A tyrosine stands out among the residues of a largely helical site on OsmC, an osmotically inducible protein from Sphingomonadales. The binder is a nanobody, numbered sequentially rather than by an antibody scheme. Every structure and outcome here is a prediction, with no affinity measurement behind it.

Target: MVTSAPRIREIIDATGIRLRVTLDAGAHGPSLRLGRPDLEAEVRLDVHGADLLCGYLIAARLAGRQQLPDETSYGPLAATFSLAHDPVVRIEVRRHLLDDAMLTIPATMWDRLYAELCIVGAHARALCGCTATSQAA

Starting nanobody: QVQLQESGGGLVEAGGSLRLSCLGSGLTLSTVFMGWFRQAPGKEREFVASISFMGGSTNYADSVKGRFTISRDNAKNTVYLQMSSLKPEDTAVYYCAGFFPDVSVVWGQGTQVTVSS

Modelled complex:
Amino acid sequence: MVTSAPRIREIIDATGIRLRVTLDAGAHGPSLRLGRPDLEAEVRLDVHGADLLCGYLIAARLAGRQQLPDETSYGPLAATFSLAHDPVVRIEVRRHLLDDAMLTIPATMWDRLYAELCIVGAHARALCGCTATSQAA
Amino acid sequence: QVQLQESGGGLVEAGGSLRLSCLGSGLTLSTVFMGWFRQAPGKEREFVASISFMGGSTNYADSVKGRFTISRDNAKNTVYLQMSSLKPEDTAVYYCAGFFPDVSVVWGQGTQVTVSS
């Protein structure tokens, strides 16, 4: 296959909730799809959105009772991250001519998702052609 | 030994500036998410700022947005918090923390920042 196949991983928390993490190689660079099959819900992020989500998960995990401001990424895959009751991290992506896409990440999933986003970052660098497919030395 | 060591705290007048540093030893800070947190006496520790190891994305608490800037110097294995327009409400012990892919967290010992009116 000339093009890279998507990288697909599933994260499962202790209650059996599944989160599918898919890294796509795209014409405009790598993008990340986060899906909860149980809710039939999926959002798509670019690398900048994924970076912001990493930081937001850290902040949410350590916030205690602190409220966190919403954070919004920029660009055609702009997403808004918020900390809501329960607690959950909410991801909203506005789509032109369609309903907004929305996904919630329960607190039981935050650490697993953070760990996977660290791995996805390494693979996204490989797709950008930095040094991932050939060693610099 | 994985350690984080903060420095740069002190006494400063309101409206002043300080730069905090967080030096890593036994770990490479460019491979972990780094954050700054603070704790005032009698209050819970609160998030201040974070910086991604991947794309360098930053996050800030509302109370410091526009006044504080987090940055990283990978050659020096150091993360900084540039604090400007300081207010008495910023008085706290400031801690840096590293967030590892295995979800463990390493905390520094803290550096005191005191902002006088």

The starting design has no reliable pose. Each candidate changes the parent, the best nanobody so far, and is compared with it.

## Candidate 1

What does p.Phe33Pro do in CDR1?

Result: It is predicted to be deleterious. Neither version docks convincingly, so contacts cannot say why.

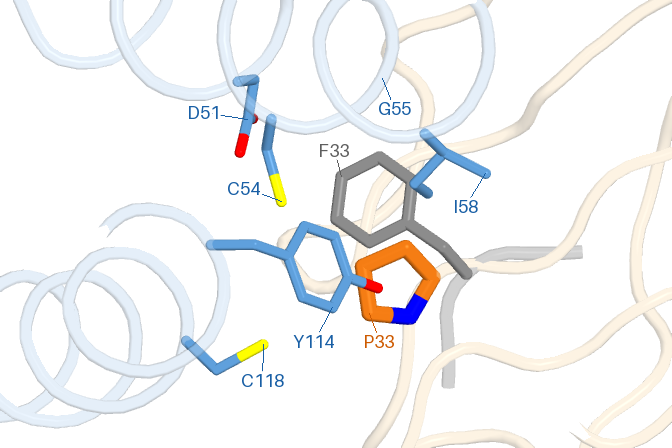
The p.Phe33Pro site near target Ile58 and Tyr114, with the old side chain gray, the new one orange and target residues blue. Each close-up shows one of several predicted models, with close polar atoms joined by dashes; a bond that most other predictions lack is treated as absent in the text.

## Candidate 2

How does p.Met54Ile fare in CDR2?

Result: The change is predicted to be neutral. Isoleucine rests against target Asp51 and Gly121, and its backbone hydrogen-bonds to Arg125, but the unplaced parent offers no contacts for comparison. The parent stays.

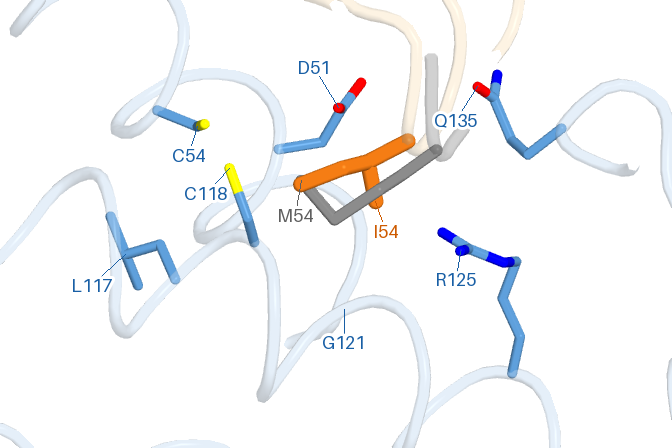
The p.Met54Ile site with target Asp51, Gly121 and Arg125.

## Candidate 3

Does CDR2 suit the negative charge of p.Ser57Asp?

Result: It is expected to hurt. Repulsion from target Asp51 is conceivable, but there is no dependable pose to check.

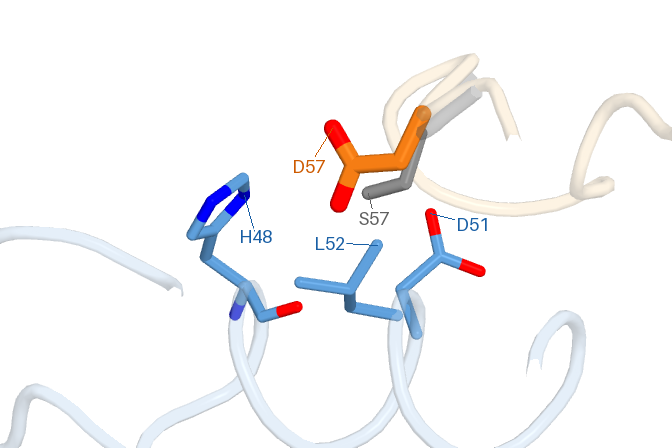
The p.Ser57Asp site with target His48, Asp51 and Leu52.

## Candidate 4

What about a positive charge next door, p.Gly56Lys?

Result: By the model, this candidate is less likely to bind. Its placement remains uncertain, as does the cause.

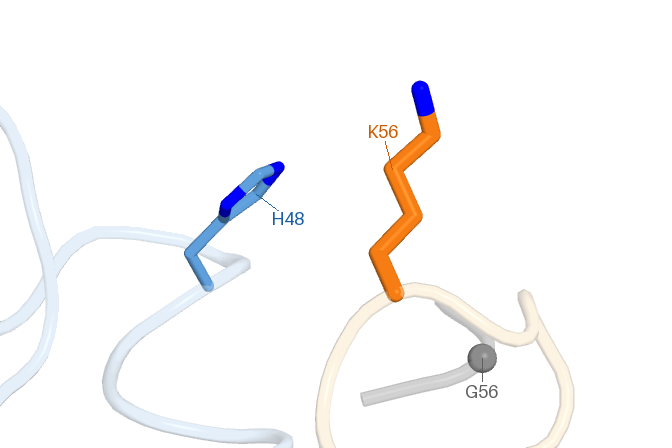
The p.Gly56Lys site with target His48.

## Candidate 5

What happens when p.Ser52Thr in CDR2 joins p.Phe100Arg in CDR3?

Result: The pair is predicted to be beneficial and is carried forward. A credible pose emerges, with the binder's Thr52 touching and hydrogen-bonding to target Asp51, while its Arg100 only grazes target Tyr114. Neither change can be credited alone.

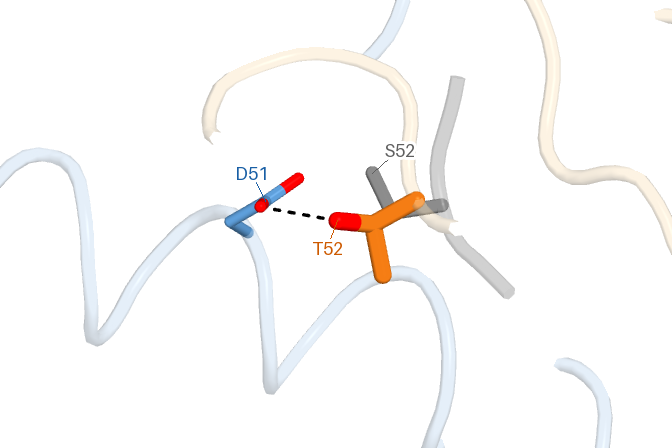
The p.Ser52Thr site with target Asp51.

## Candidate 6

Can leucine stand in for a CDR3 ring, as p.Phe99Leu?

Result: The swap is expected to hurt. Leucine keeps phenylalanine's contacts with target Ile58 and Tyr114, including a backbone hydrogen bond to the latter, but loses Leu62. The pose shifts, costing the binder's Asn59 its hydrogen bond to target Glu71.

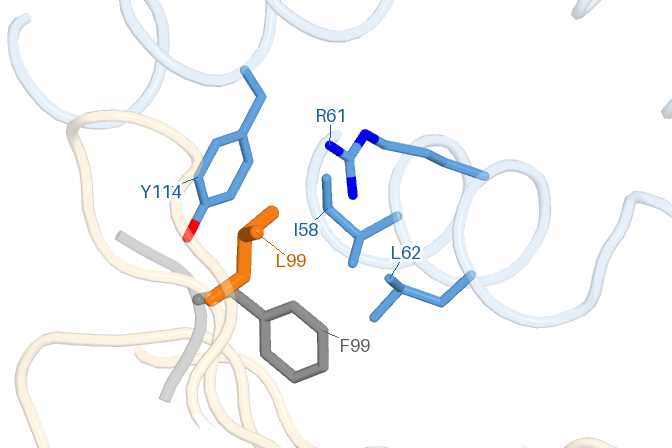
The p.Phe99Leu site with target Ile58, Leu62 and Tyr114.

## Candidate 7

How do p.Phe53Ile and p.Ser57Met work together in CDR2?

Result: They are predicted to be deleterious. Isoleucine keeps target Cys54 and Cys118 and adds a backbone bond to Asp51, but loses the ring's contacts with Tyr114 and Leu117. Methionine trades serine's hydrogen bond to target Asp51 for packing against His48 and Leu52. Either loss could matter.

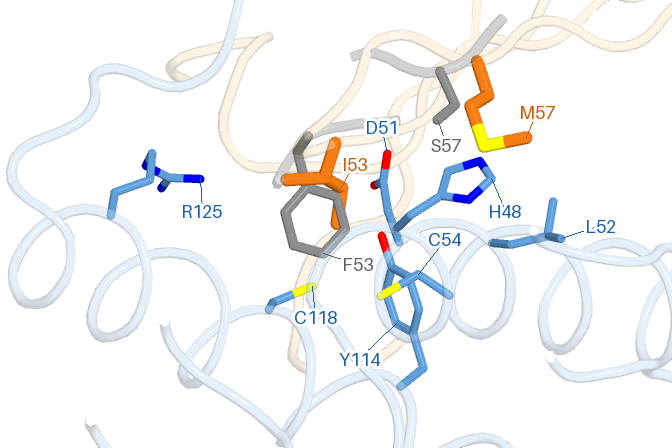
The p.Phe53Ile and p.Ser57Met sites with target His48, Asp51, Cys54 and Tyr114.

## Candidate 8

What does a hydroxyl on the CDR3 ring bring, through p.Phe99Tyr?

Result: Binding is less likely, by the model. Tyrosine gains hydrogen bonds to target Arg61 and Asp111 but leaves Leu62. As the pose moves, the binder's Phe53 loses target Leu117 and its Met54 loses Ala50. The new bonds may not repay that disturbance.

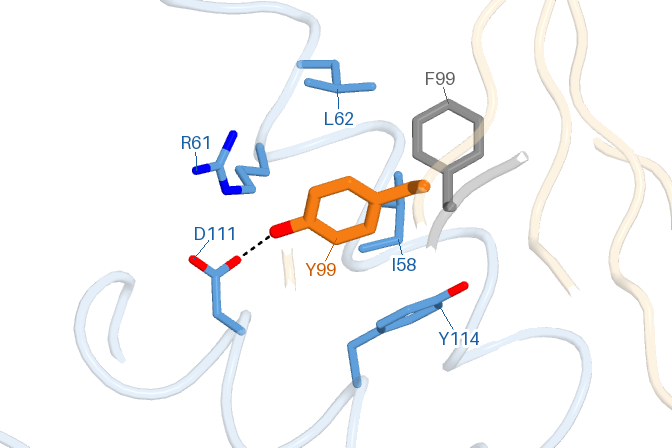
The p.Phe99Tyr site with target Arg61, Leu62 and Asp111.

## Candidate 9

How does the shorter p.Phe99Val compare?

Result: It is expected to help, and becomes the parent. Valine loses target Leu62 but keeps Ile58 and Tyr114. In the shifted pose, the binder's framework Phe47 gains target Ala59 and Leu68, while its Phe53 loses Cys54 and Tyr114. A compact side chain may fit better, though leucine reached the same partners as valine.

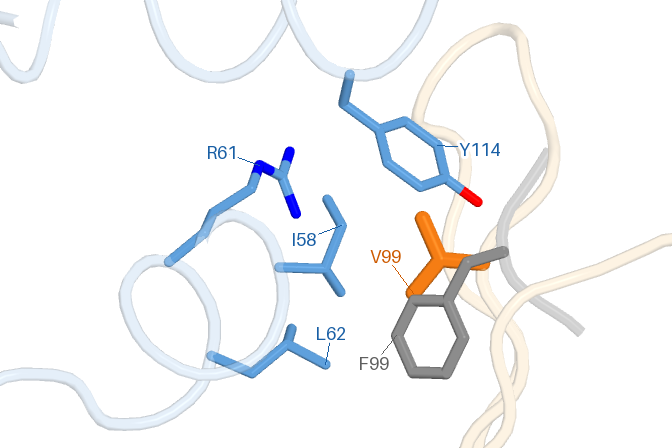
The p.Phe99Val site with target Ile58, Leu62 and Tyr114.

## Candidate 10

What follows from p.Ser57Val in CDR2 with p.Arg100His in CDR3?

Result: The combination is predicted to be deleterious. Valine keeps a backbone bond to target Asp51 but cannot make serine's side-chain bond. Histidine, like arginine, only brushes target Tyr114. The missing hydroxyl is a plausible cause, but two changes and a shifted pose leave this open.

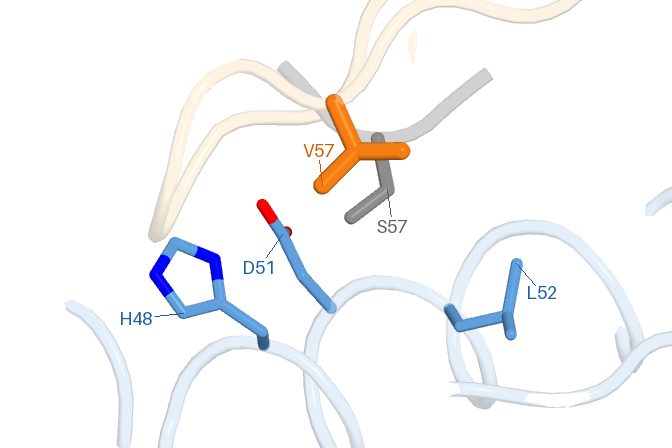
The p.Ser57Val site with target His48, Asp51 and Leu52.

## Candidate 11

What if CDR3 sheds a side chain through p.Val103Gly?

Result: This is expected to hurt badly. Valine lay against target Arg61 and Asp111, whereas glycine offers only a backbone hydrogen bond to Arg61. In this parent, that seems a poor exchange.

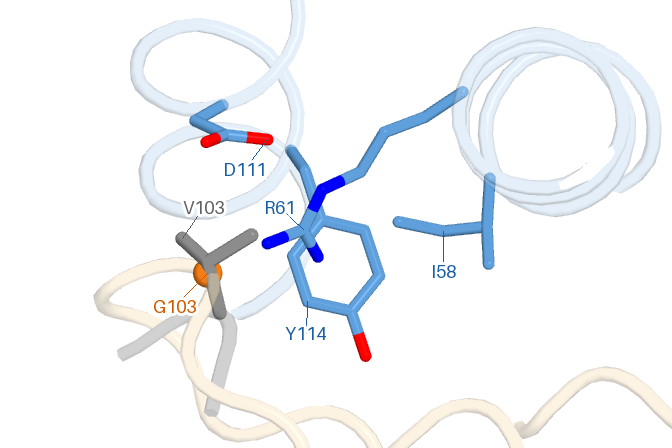
The p.Val103Gly site with target Arg61 and Asp111.

## Candidate 12

And if CDR2 sheds one, through p.Thr52Gly?

Result: The change is predicted to be beneficial and is kept. Threonine's hydrogen bond to target Asp51 goes, and glycine scarcely reaches that residue. But the pose shifts: the binder's Phe53 gains a backbone bond to target Asp51 and packing against Cys54, and its Phe33 gains a backbone bond to target Tyr114. Removing bulk may let the neighbours settle closer.

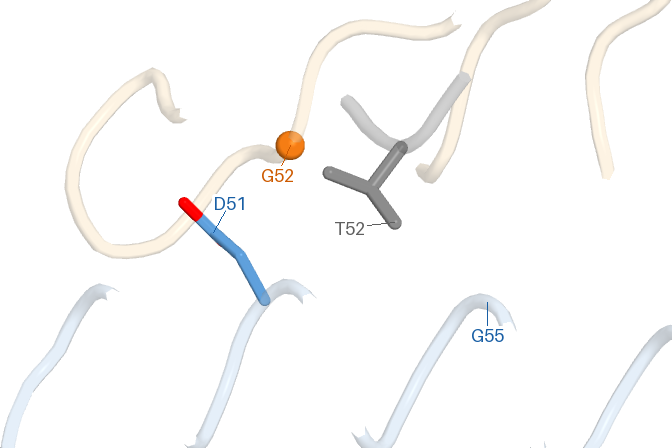
The p.Thr52Gly site with target Asp51 and Gly55.

## Candidate 13

What does one more carbon do in CDR3, with p.Val99Leu?

Result: The model makes this candidate less likely to bind. Both residues touch target Ile58 and Tyr114 and make the same backbone bond, so contacts do not explain the difference.

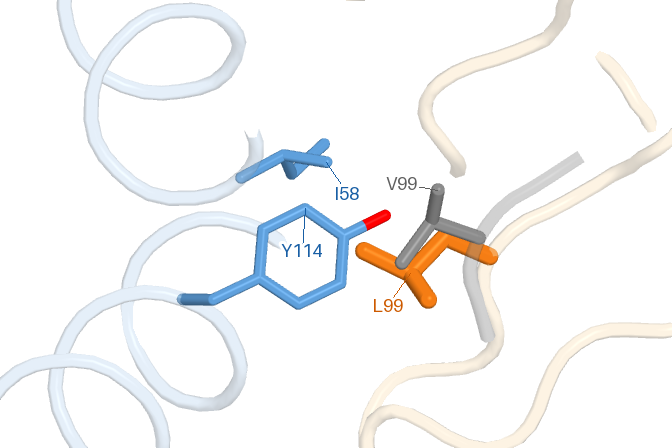
The p.Val99Leu site with target Ile58 and Tyr114.

## Candidate 14

How do p.Met54Ile and p.Ser57Thr in CDR2 combine with p.Val103Gly in CDR3?

Result: The trio is expected to help and is carried forward. Isoleucine keeps target Val47, Ala50 and a backbone bond to Asp51, giving up Leu117, Val120 and Gly121. Threonine preserves serine's hydrogen bonds to target His48 and Asp51. Glycine again trades packing for a backbone bond to target Arg61.

The contacts do not account for the gain, and no single change earns the credit. Since p.Val103Gly alone was strongly unfavorable in an earlier parent, context appears to matter.

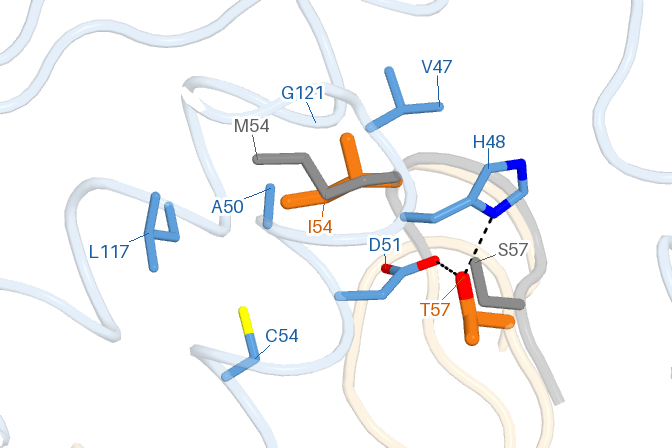
The p.Met54Ile and p.Ser57Thr sites with target Val47, His48, Ala50 and Asp51.

## Candidate 15

What comes of p.Phe33Pro in CDR1 alongside p.Gly52Thr and p.Phe53Asn in CDR2?

Result: Together they are predicted to be strongly deleterious. No trustworthy pose remains. In the parent, both rings lie against target Cys54 and Tyr114, so removing them may strip out the hydrophobic core, though this candidate cannot separate the three changes.

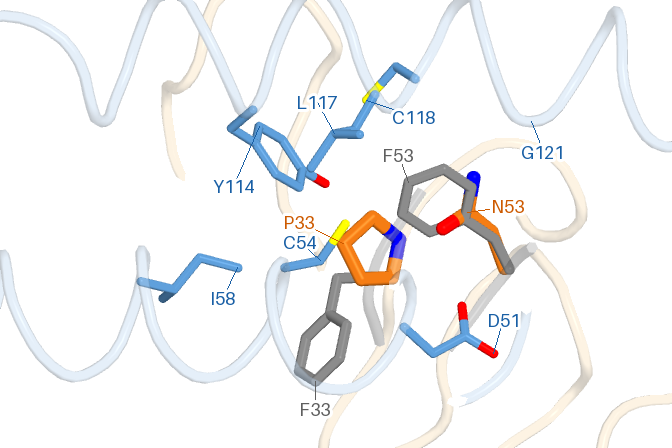
The p.Phe53Asn and p.Phe33Pro sites, laid onto the parent's pose, with target Cys54, Ile58 and Tyr114.

## Candidate 16

What does p.Gly52Thr do alone?

Result: It is expected to hurt. Threonine regains its bond to target Asp51, and the shifted pose adds a salt bridge from binder Glu44 to target Arg65. However, the binder's Phe33 and Phe53 lose their backbone bonds to the target. This reversal of candidate 12 supports the idea that the loop needs room here.

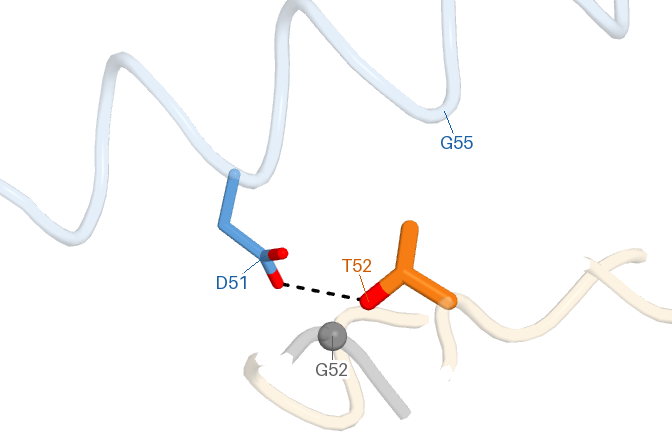
The p.Gly52Thr site with target Asp51 and Gly55.

## Candidate 17

How does p.Phe53Asn fare by itself?

Result: The model rates binding as less likely. Asparagine makes backbone bonds to target Asp51 and Arg125, but the ring's packing against Cys54, Tyr114, Leu117, Cys118 and Gly121 disappears. A small polar residue probably leaves this nonpolar patch poorly covered.

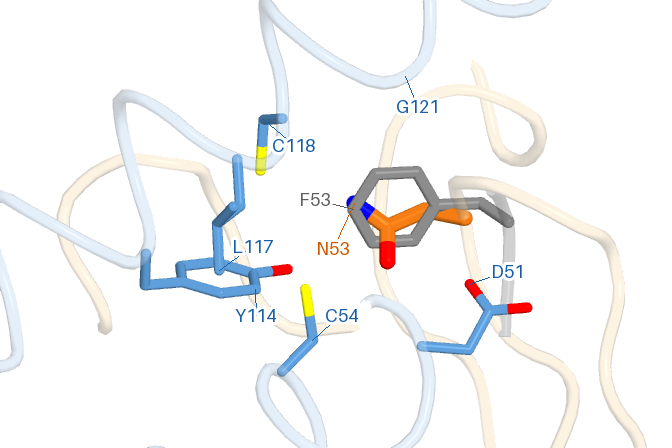
The p.Phe53Asn site with target Cys54, Tyr114, Leu117 and Cys118.

## Candidate 18

What does p.Phe33Pro do on its own in this parent?

Result: It is predicted to be strongly deleterious. Proline still touches target Tyr114 but loses Cys54, Gly55 and Ile58. The backbone bond to target Tyr114 also goes, and the binder's Phe53 slips off Tyr114 and Leu117. The two rings appear to support each other.

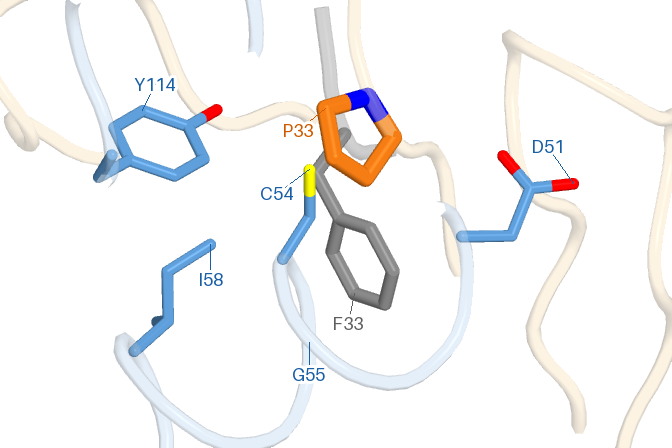
The p.Phe33Pro site with target Cys54, Gly55, Ile58 and Tyr114.

## What the target wants

Candidate 14 is the best overall, with a confidently modelled interface, and is far more likely to bind than the start, by the model. It carries p.Ser52Gly, p.Met54Ile, p.Ser57Thr, p.Phe99Val, p.Phe100Arg and p.Val103Gly.

Final nanobody: QVQLQESGGGLVEAGGSLRLSCLGSGLTLSTVFMGWFRQAPGKEREFVASIGFIGGTTNYADSVKGRFTISRDNAKNTVYLQMSSLKPEDTAVYYCAGVRPDGSVVWGQGTQVTVSS

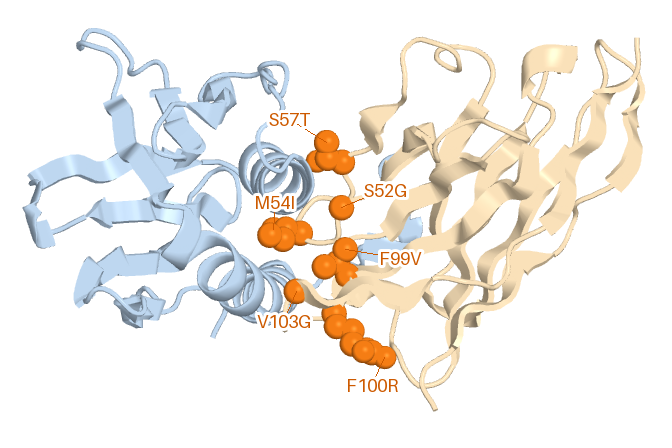
The final complex, with the target pale blue, the binder pale orange and side chains that differ from the start as orange spheres.

The predictions favor phenylalanines at binder positions 33 and 53, covering the target's nonpolar surface around Cys54 and Tyr114. At binder position 99, beside target Ile58, they prefer compact valine to leucine or a ring.

Target Asp51 is the polar anchor, hydrogen-bonded to the binder's backbone from positions 53 to 57. The models favor glycine at binder position 52 and a small hydroxyl side chain at 57, which reaches target His48 and Asp51. Binder Ile54 and Gly103 are supported only in combination with Thr57, and Arg100 is never tested alone.

The predictions argue against proline at binder position 33, a smaller residue at 53, threonine in place of Gly52, and the charged changes tried at 56 and 57. They also discourage adding a hydrogen bond at the expense of how the two rings sit.